# Minibinder mutations against prefoldin subunit beta

The target is archaeal prefoldin subunit beta: MSDEQEAQQMMMELQKTQQQLQEVAEQKQQTEMDLQGVKKSLDELGNSDGEVYRQVGEILVAKDRDQLEDELEERKEDLEARMKSLDKKEDKLESKMQESQQAFQQNMG

The starting binder is: SKREARAFKRRIDEAKDRIAVDEELLERKISSGDDSKLAKFKIAILKVFITRHEQVIPRAKANIKRA

Folding the sequences together gives this model.
């Protein structure tokens, strides 16, 4: 394999890894926004004692406060687990980038 | 925690150092006038690494705020 073919292959692999890192970063950002929204809902639920409603399309439907709280807590746990999974994926992709950079720098001429 | 914040701050400093090194290498490669496909691929690879390290900085800053 020629030096040109090796460099082209490395560039293609790095661009793929960079794309995957961008996708993970976008997924983490969305997950963080969702998590903050759930935390805000739980906080507001704890600071009020009125009737609670869920929006269904353009209407509001009355909902059991305890059931809503349980659903929000479960949602929070799911989002936290997803964030942990995304962190692990990001760490793996970053390690791959670091290994590639070290190999590239050793061959930089 | 303070330990976590220091770790993220160190990652920022390392990213800035890596950017500076890679930008100097990029400038030398461009200034050499080498228009071969190999040189163009190496320039593209350096740009990928610079972009990656630039993306690390805002992420680490956000993590410092949370620590």
């Amino acid at each position: 394999m020629s030096d040109e073919q090796e460099a082209q292959q490395m560039m293609m692999e790095l661009q793929k890894t960079q794309q995957q890192l961008q996708e993970v970063a976008e997924q983490k950002q969305q997950t963080e926004m969702d998590l903050q929204g759930v935390k805000k809902s739980l906080d507001e639920l704890g600071n009020s004692d009125g009737e609670v409603y869920r929006q269904v399309g353009e209407i509001l439907v009355a909902k059991d406060r305890d059931q809503l709280e349980d659903e929000l807590e479960e949602r929070k746990e799911d989002l936290e687990a997803r964030m942990k999974s995304l962190d692990k994926k990001e760490d793996k992709l970053e390690s791959k980038m670091q290994e590639s950079q070290q190999a590239f720098q050793q061959n930089m001429g | 925690s303070k330990r976590e914040a220091r770790a993220f701050k160190r990652r920022i400093d390392e990213a800035k150092d890596r950017i500076a090194v890679d930008e100097e290498l990029l400038e030398r490669k461009i200034s050499s006038g080498d228009d071969s496909k190999l040189a163009k691929f190496k320039i593209a690879i350096l740009k990928v690494f610079i972009t990656r390290h630039e993306q690390v900085i805002p992420r680490a800053k956000a993590n410092i705020k949370r620590a």

All structures and changes in binding described here are computed predictions, not measurements.

## Ile45Val/Phe49Thr

The starting binder is the first template. Its Ile45 touches target Met10, Met11, Leu14 and Phe104, while its Phe49 meets target Leu14, Met97, Ser100, Gln101 and Phe104. Can smaller valine and threonine stand in?

The design is a far poorer predicted binder, with no reliable placement on the target. Lost hydrophobic bulk is the likely cause, though neither mutation is tested alone.

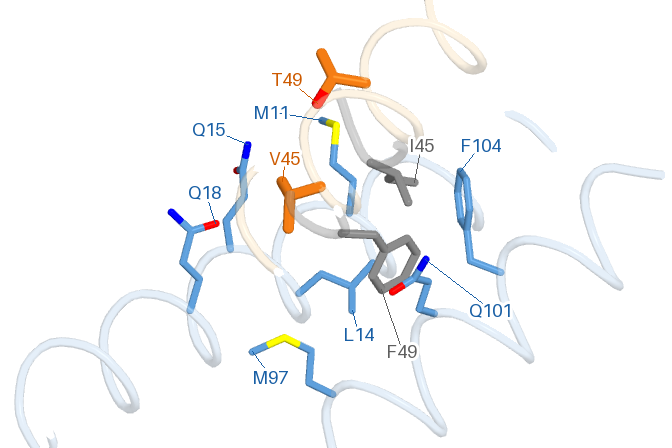
Ile45Val/Phe49Thr (old side chains gray, new orange) with target Met11, Leu14, Met97 and Phe104 (blue). These views use one predicted model apiece and draw its polar contacts as dashes; some don't hold up in repeat predictions, and the text doesn't count them.

## Val48Gly

The binder's Val48 rests against target Leu14. What happens without its side chain?

Glycine makes a poorer predicted binder whose position is uncertain. It probably costs both packing and helix stability.

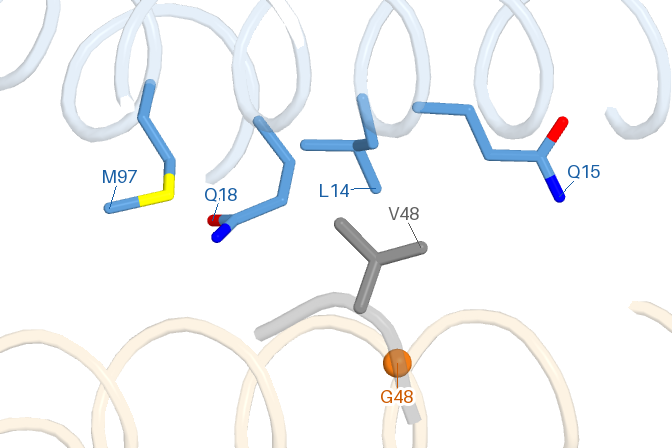
Val48Gly with target Leu14, Gln15, Gln18 and Met97.

## Asn63Arg

Asn63, on the binder's second helix, has no consistent partner. What does a longer, positively charged arginine do?

This is a far better predicted binder and becomes the template. Arg63 forms salt bridges with target Asp87, Glu90 and Asp91 and hydrogen-bonds to Asp87's backbone. Engaging this acidic cluster apparently outweighs repulsion from target Lys28.

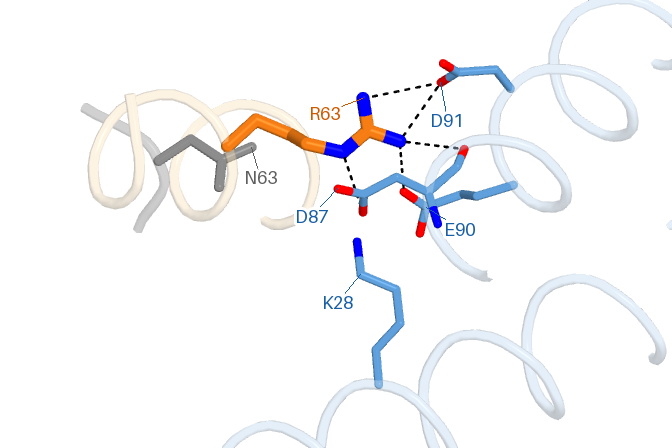
Asn63Arg with target Lys28, Asp87, Glu90 and Asp91.

## Phe41Ser/Val48Ala

The binder's Phe41 covers target Glu4, Ala7, Gln8 and Met11, while its Val48 now only grazes Leu14 and nearby target residues. Can both shrink?

The result is a much poorer predicted binder that cannot be placed confidently. Together, the mutations probably remove too much nonpolar surface.

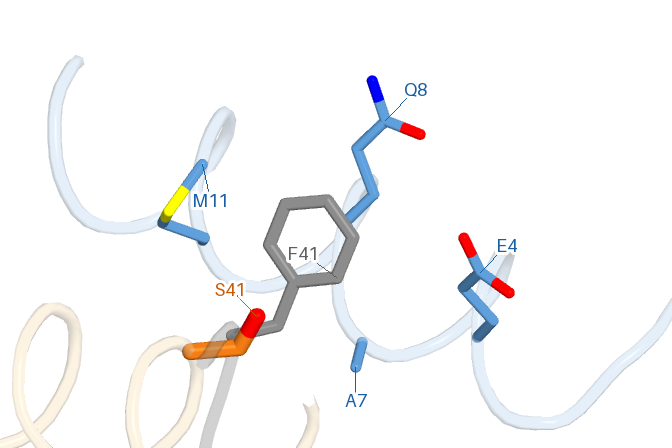
Phe41Ser, overlaid on the template's pose, with target Glu4, Ala7, Gln8 and Met11.

## His53Asn

The binder's His53 leans against target Gln101 and hydrogen-bonds to it. How does asparagine compare?

It gives a comparable predicted binder, and the template stays. Asn53 keeps the hydrogen bond, suggesting that the ring is dispensable.

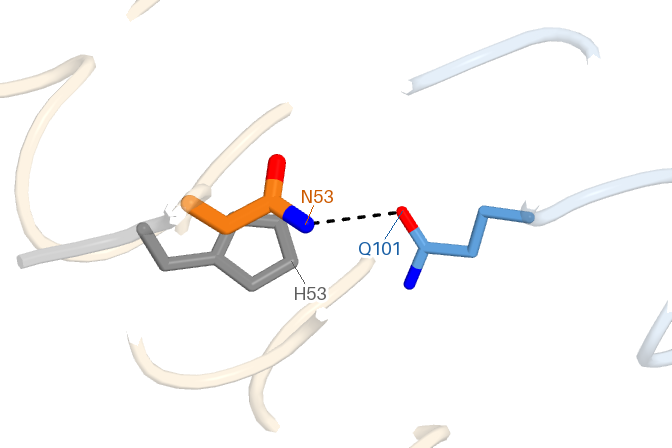
His53Asn with target Gln101.

## Leu38His/Phe49His

The binder's Leu38 touches target Asp3, and its Phe49 lies among target Leu14, Met97 and Phe104. Does histidine suit both sites?

The pair makes a far poorer predicted binder, with no dependable docking arrangement. A polar ring may fit badly in the hydrophobic patch, but this design cannot separate the mutations.

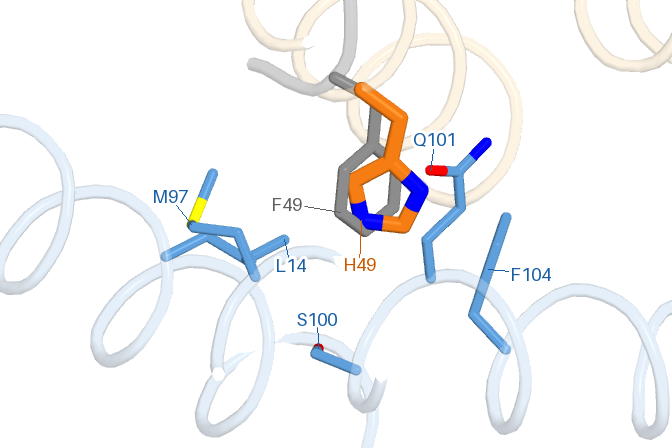
Phe49His with target Leu14, Met97, Ser100, Gln101 and Phe104.

## Phe41Trp/Phe49Gln

What if the binder's Phe41, over target Glu4, Ala7, Gln8 and Met11, grows while its Phe49, in the hydrophobic patch, turns polar?

This is a much poorer predicted binder. Trp41 keeps most of the old contacts, but Gln49 retains only target Gln101. Uncovering the patch is plausibly to blame, though tryptophan may contribute.

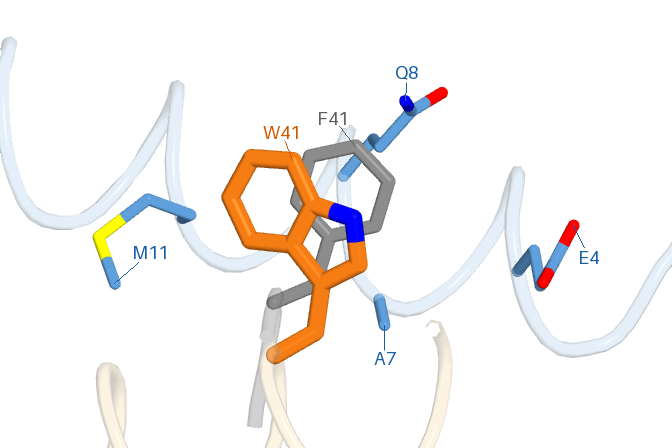
Phe41Trp with target Glu4, Ala7, Gln8 and Met11.

## Phe49Leu

Can leucine, also hydrophobic, replace the binder's Phe49 among target Leu14, Met97 and Phe104?

The swap yields a far poorer predicted binder. Leu49 reaches target Leu14 and Gln101 but misses Met97, Ser100 and Phe104, so spanning the patch seems to require a broad ring.

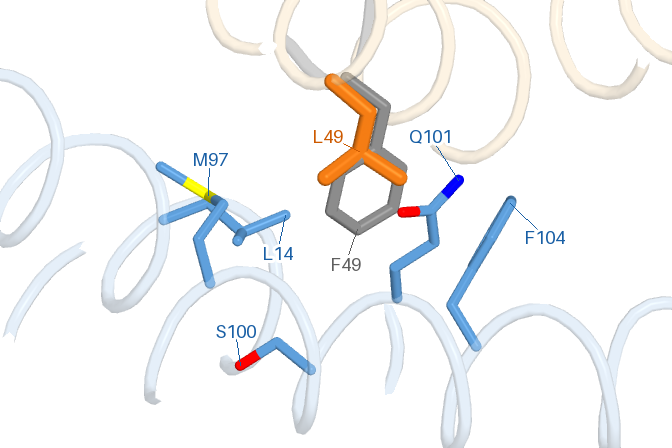
Phe49Leu with target Leu14, Met97, Ser100, Gln101 and Phe104.

## Arg66Lys

The binder's Arg66 lies against target Met83 and pairs with Asp87, near Lys28. Is lysine equivalent?

It makes a much poorer predicted binder. The salt bridge survives, but the Met83 contact goes, as does binder Arg63's backbone hydrogen bond. Arginine's reach and shape probably matter alongside its charge.

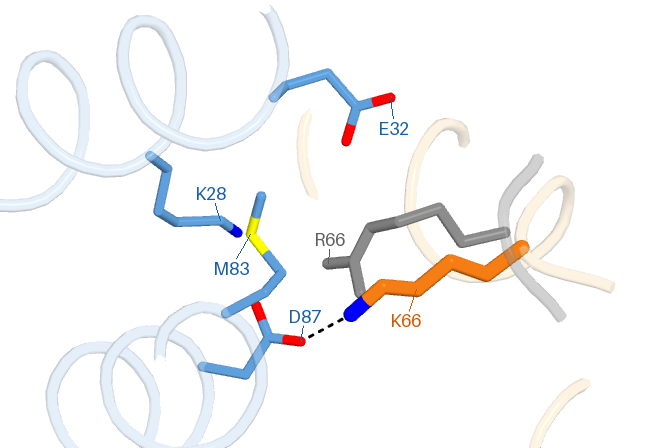
Arg66Lys with target Lys28, Glu32, Met83 and Asp87.

## Phe49His

What if histidine replaces only the binder's Phe49, beside target Leu14, Met97 and Phe104?

A far poorer predicted binder results, without a trustworthy placement. This mutation alone could therefore explain the earlier double-histidine outcome, presumably because the patch favors a nonpolar ring.

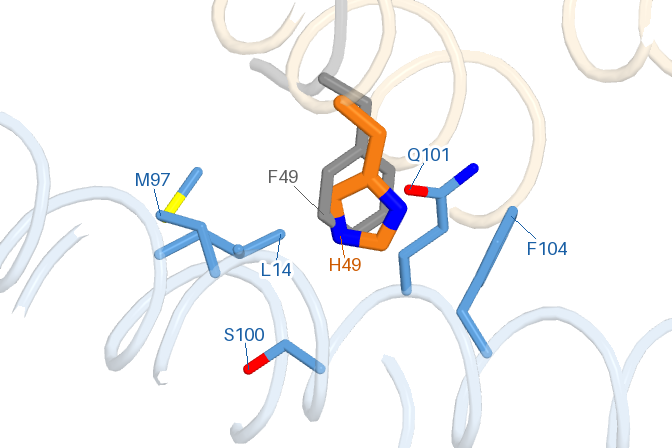
Phe49His with target Leu14, Met97, Ser100, Gln101 and Phe104.

## Arg63His

The binder's Arg63 bridges target Asp87, Glu90 and Asp91. Can histidine take its place?

The design is a much poorer predicted binder. His63 makes no lasting contact, probably because it is shorter and mostly uncharged.

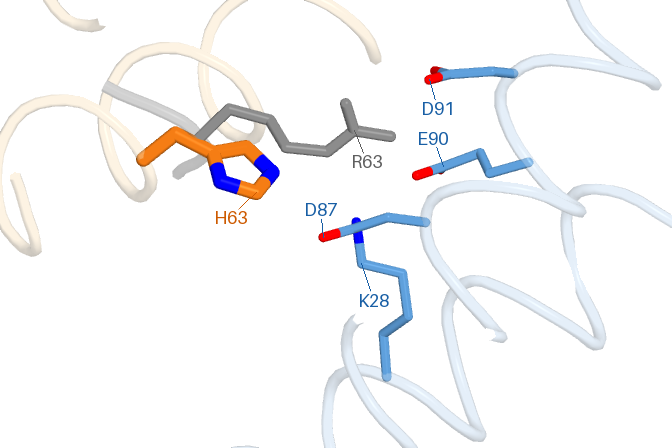
Arg63His with target Lys28, Asp87, Glu90 and Asp91.

## Leu38His/Ile45Trp

The binder's Leu38 meets target Asp3, while its Ile45 nestles among target Ala7, Met10, Met11, Leu14 and Phe104. How do rings fare here?

They give a poorer predicted binder. His38 leaves Asp3 and only brushes target Met108, while Trp45 keeps every partner except Ala7. Neighboring contacts shift, perhaps to accommodate tryptophan, though either mutation could be responsible.

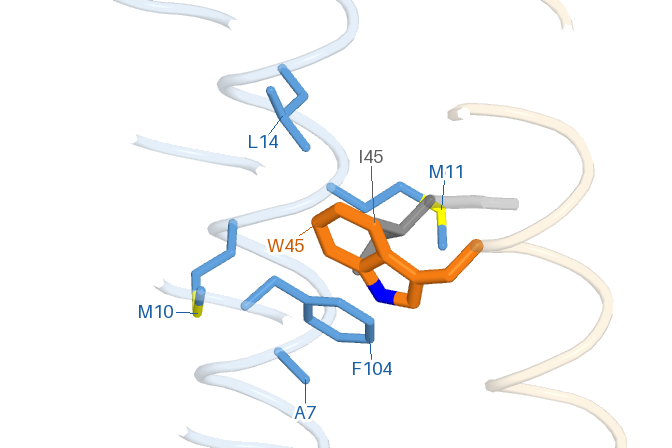
Ile45Trp with target Ala7, Met10, Met11, Leu14 and Phe104.

## Val48Met

The binder's Val48 skims target Leu14, Gln15, Gln18 and Met97. What does a longer side chain change?

Methionine makes a poorer predicted binder. It presses against target Leu14 and Gln15, but binder Ile45 loses Leu14, and binder Arg52 loses target Gln98 and Gln101. The added length may displace its neighbors.

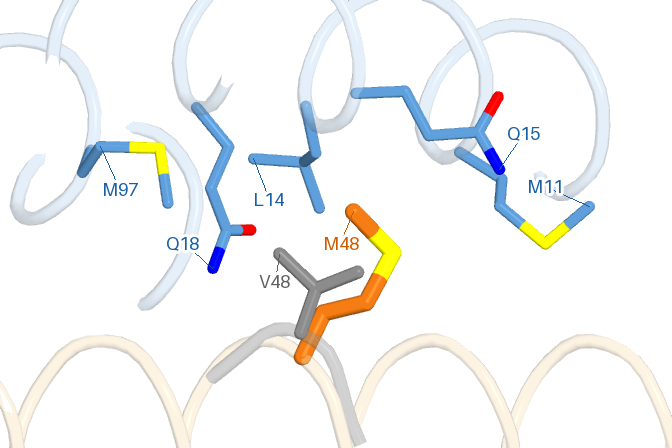
Val48Met with target Met11, Leu14, Gln15, Gln18 and Met97.

## Arg63Lys

Can lysine, with the same charge, replace the binder's Arg63 against target Asp87, Glu90 and Asp91?

This design is a far poorer predicted binder. Lys63 pairs only with Asp91, suggesting that arginine's broad guanidinium group is what spans the cluster.

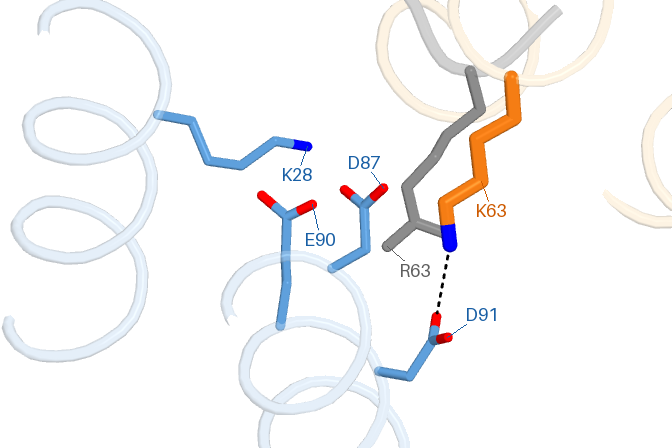
Arg63Lys with target Lys28, Asp87, Glu90 and Asp91.

## Val48Phe

The binder's Val48 sits at the edge of target Leu14 and Met97. Does an aromatic ring belong there?

The outcome is a poorer predicted binder, although Phe48 contacts target Met11, Leu14, Gln18 and Met97. Binder Phe41 and Arg52 both lose contacts, so crowding may offset the new packing.

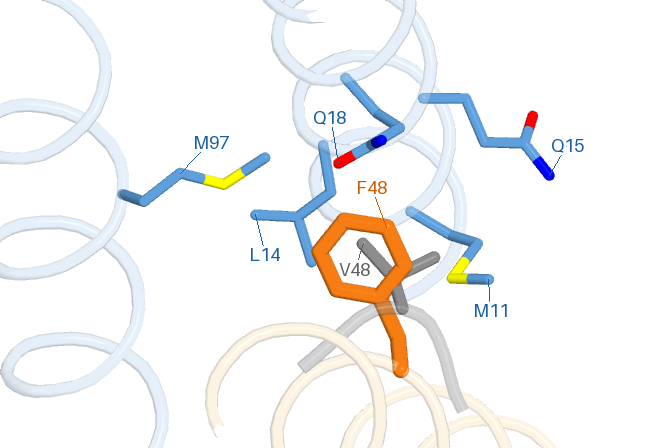
Val48Phe with target Met11, Leu14, Gln15, Gln18 and Met97.

## Asp22Leu/His53Asn

Asp22, on the binder's first helix, and His53, on its second, both hydrogen-bond to target Gln101. What happens when they change together?

The pair gives a better predicted binder, and both mutations enter the template. Leu22 lies against target Gln101 and Gln105, while Asn53 hydrogen-bonds to target Gln98 and Gln101. Since His53Asn alone changes little, leucine's packing probably helps, independently or together with asparagine.

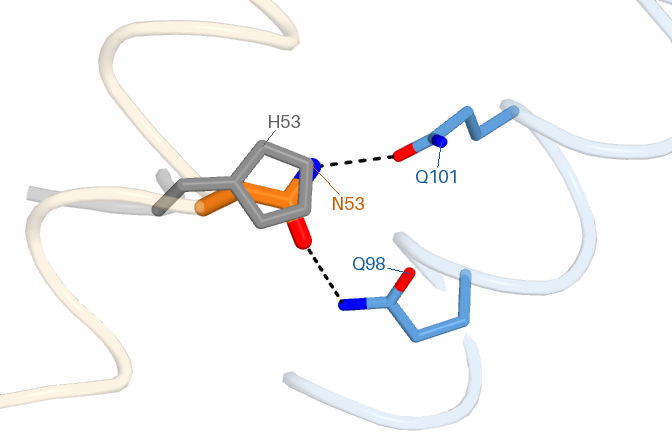
His53Asn with target Gln98 and Gln101.

## Leu22His/Arg66Met

The binder's Leu22 touches target Gln101 and Gln105, and its Arg66 engages target Met83 and Asp87. Can histidine and methionine fill these roles?

Together they make a much poorer predicted binder. His22 scarcely reaches the glutamines, and Met66 has no stable partner. Lost packing and the lost salt bridge may both contribute.

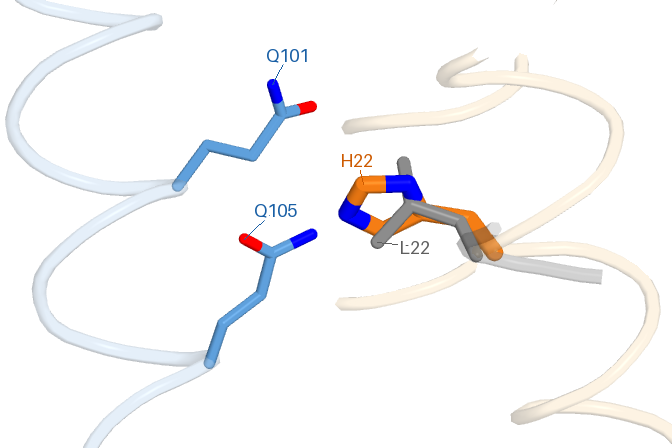
Leu22His with target Gln101 and Gln105.

## Arg52Asn

The binder's Arg52 now hydrogen-bonds to target Gln18 and rests against it and Met97. How does a short, neutral amide compare?

Asparagine gives a better predicted binder and is kept. Asn52 touches only Met97, while binder Ile45 regains target Met11. The helix may settle more comfortably, but the contacts do not clearly explain the gain.

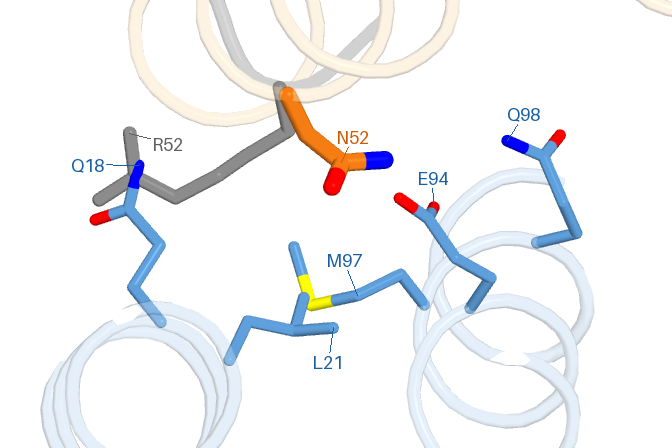
Arg52Asn with target Gln18, Leu21, Glu94, Met97 and Gln98.

## What this target wants

The best design overall, a far better predicted binder than the start, carries Asp22Leu/Arg52Asn/His53Asn/Asn63Arg: SKREARAFKRRIDEAKDRIAVLEELLERKISSGDDSKLAKFKIAILKVFITNNEQVIPRAKARIKRA

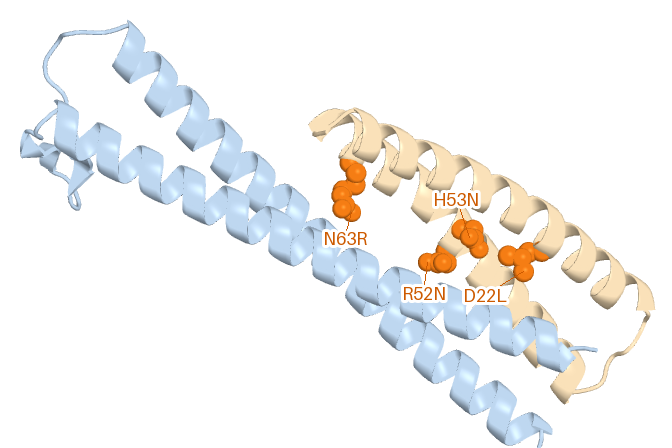
The final complex, with the target pale blue, the binder pale orange and mutated side chains as orange spheres.

The predictions favor two anchors on the binder's second helix. One is hydrophobic: Phe49 spans target Leu14, Met97 and Phe104, supported by binder Phe41 and Ile45, which are tested only in paired mutations. Position 48 prefers valine to glycine or bulkier residues. The other anchor is charged: binder Arg63 engages target Asp87, Glu90 and Asp91, while binder Arg66 meets target Met83 and Asp87.

Between the anchors, the predictions favor asparagine at binder position 52, and Leu22 combined with Asn53 facing the target's glutamines. They disfavor smaller or polar residues at binder position 49, and even lysine at 63 or 66, where matching arginine's charge appears insufficient without its shape.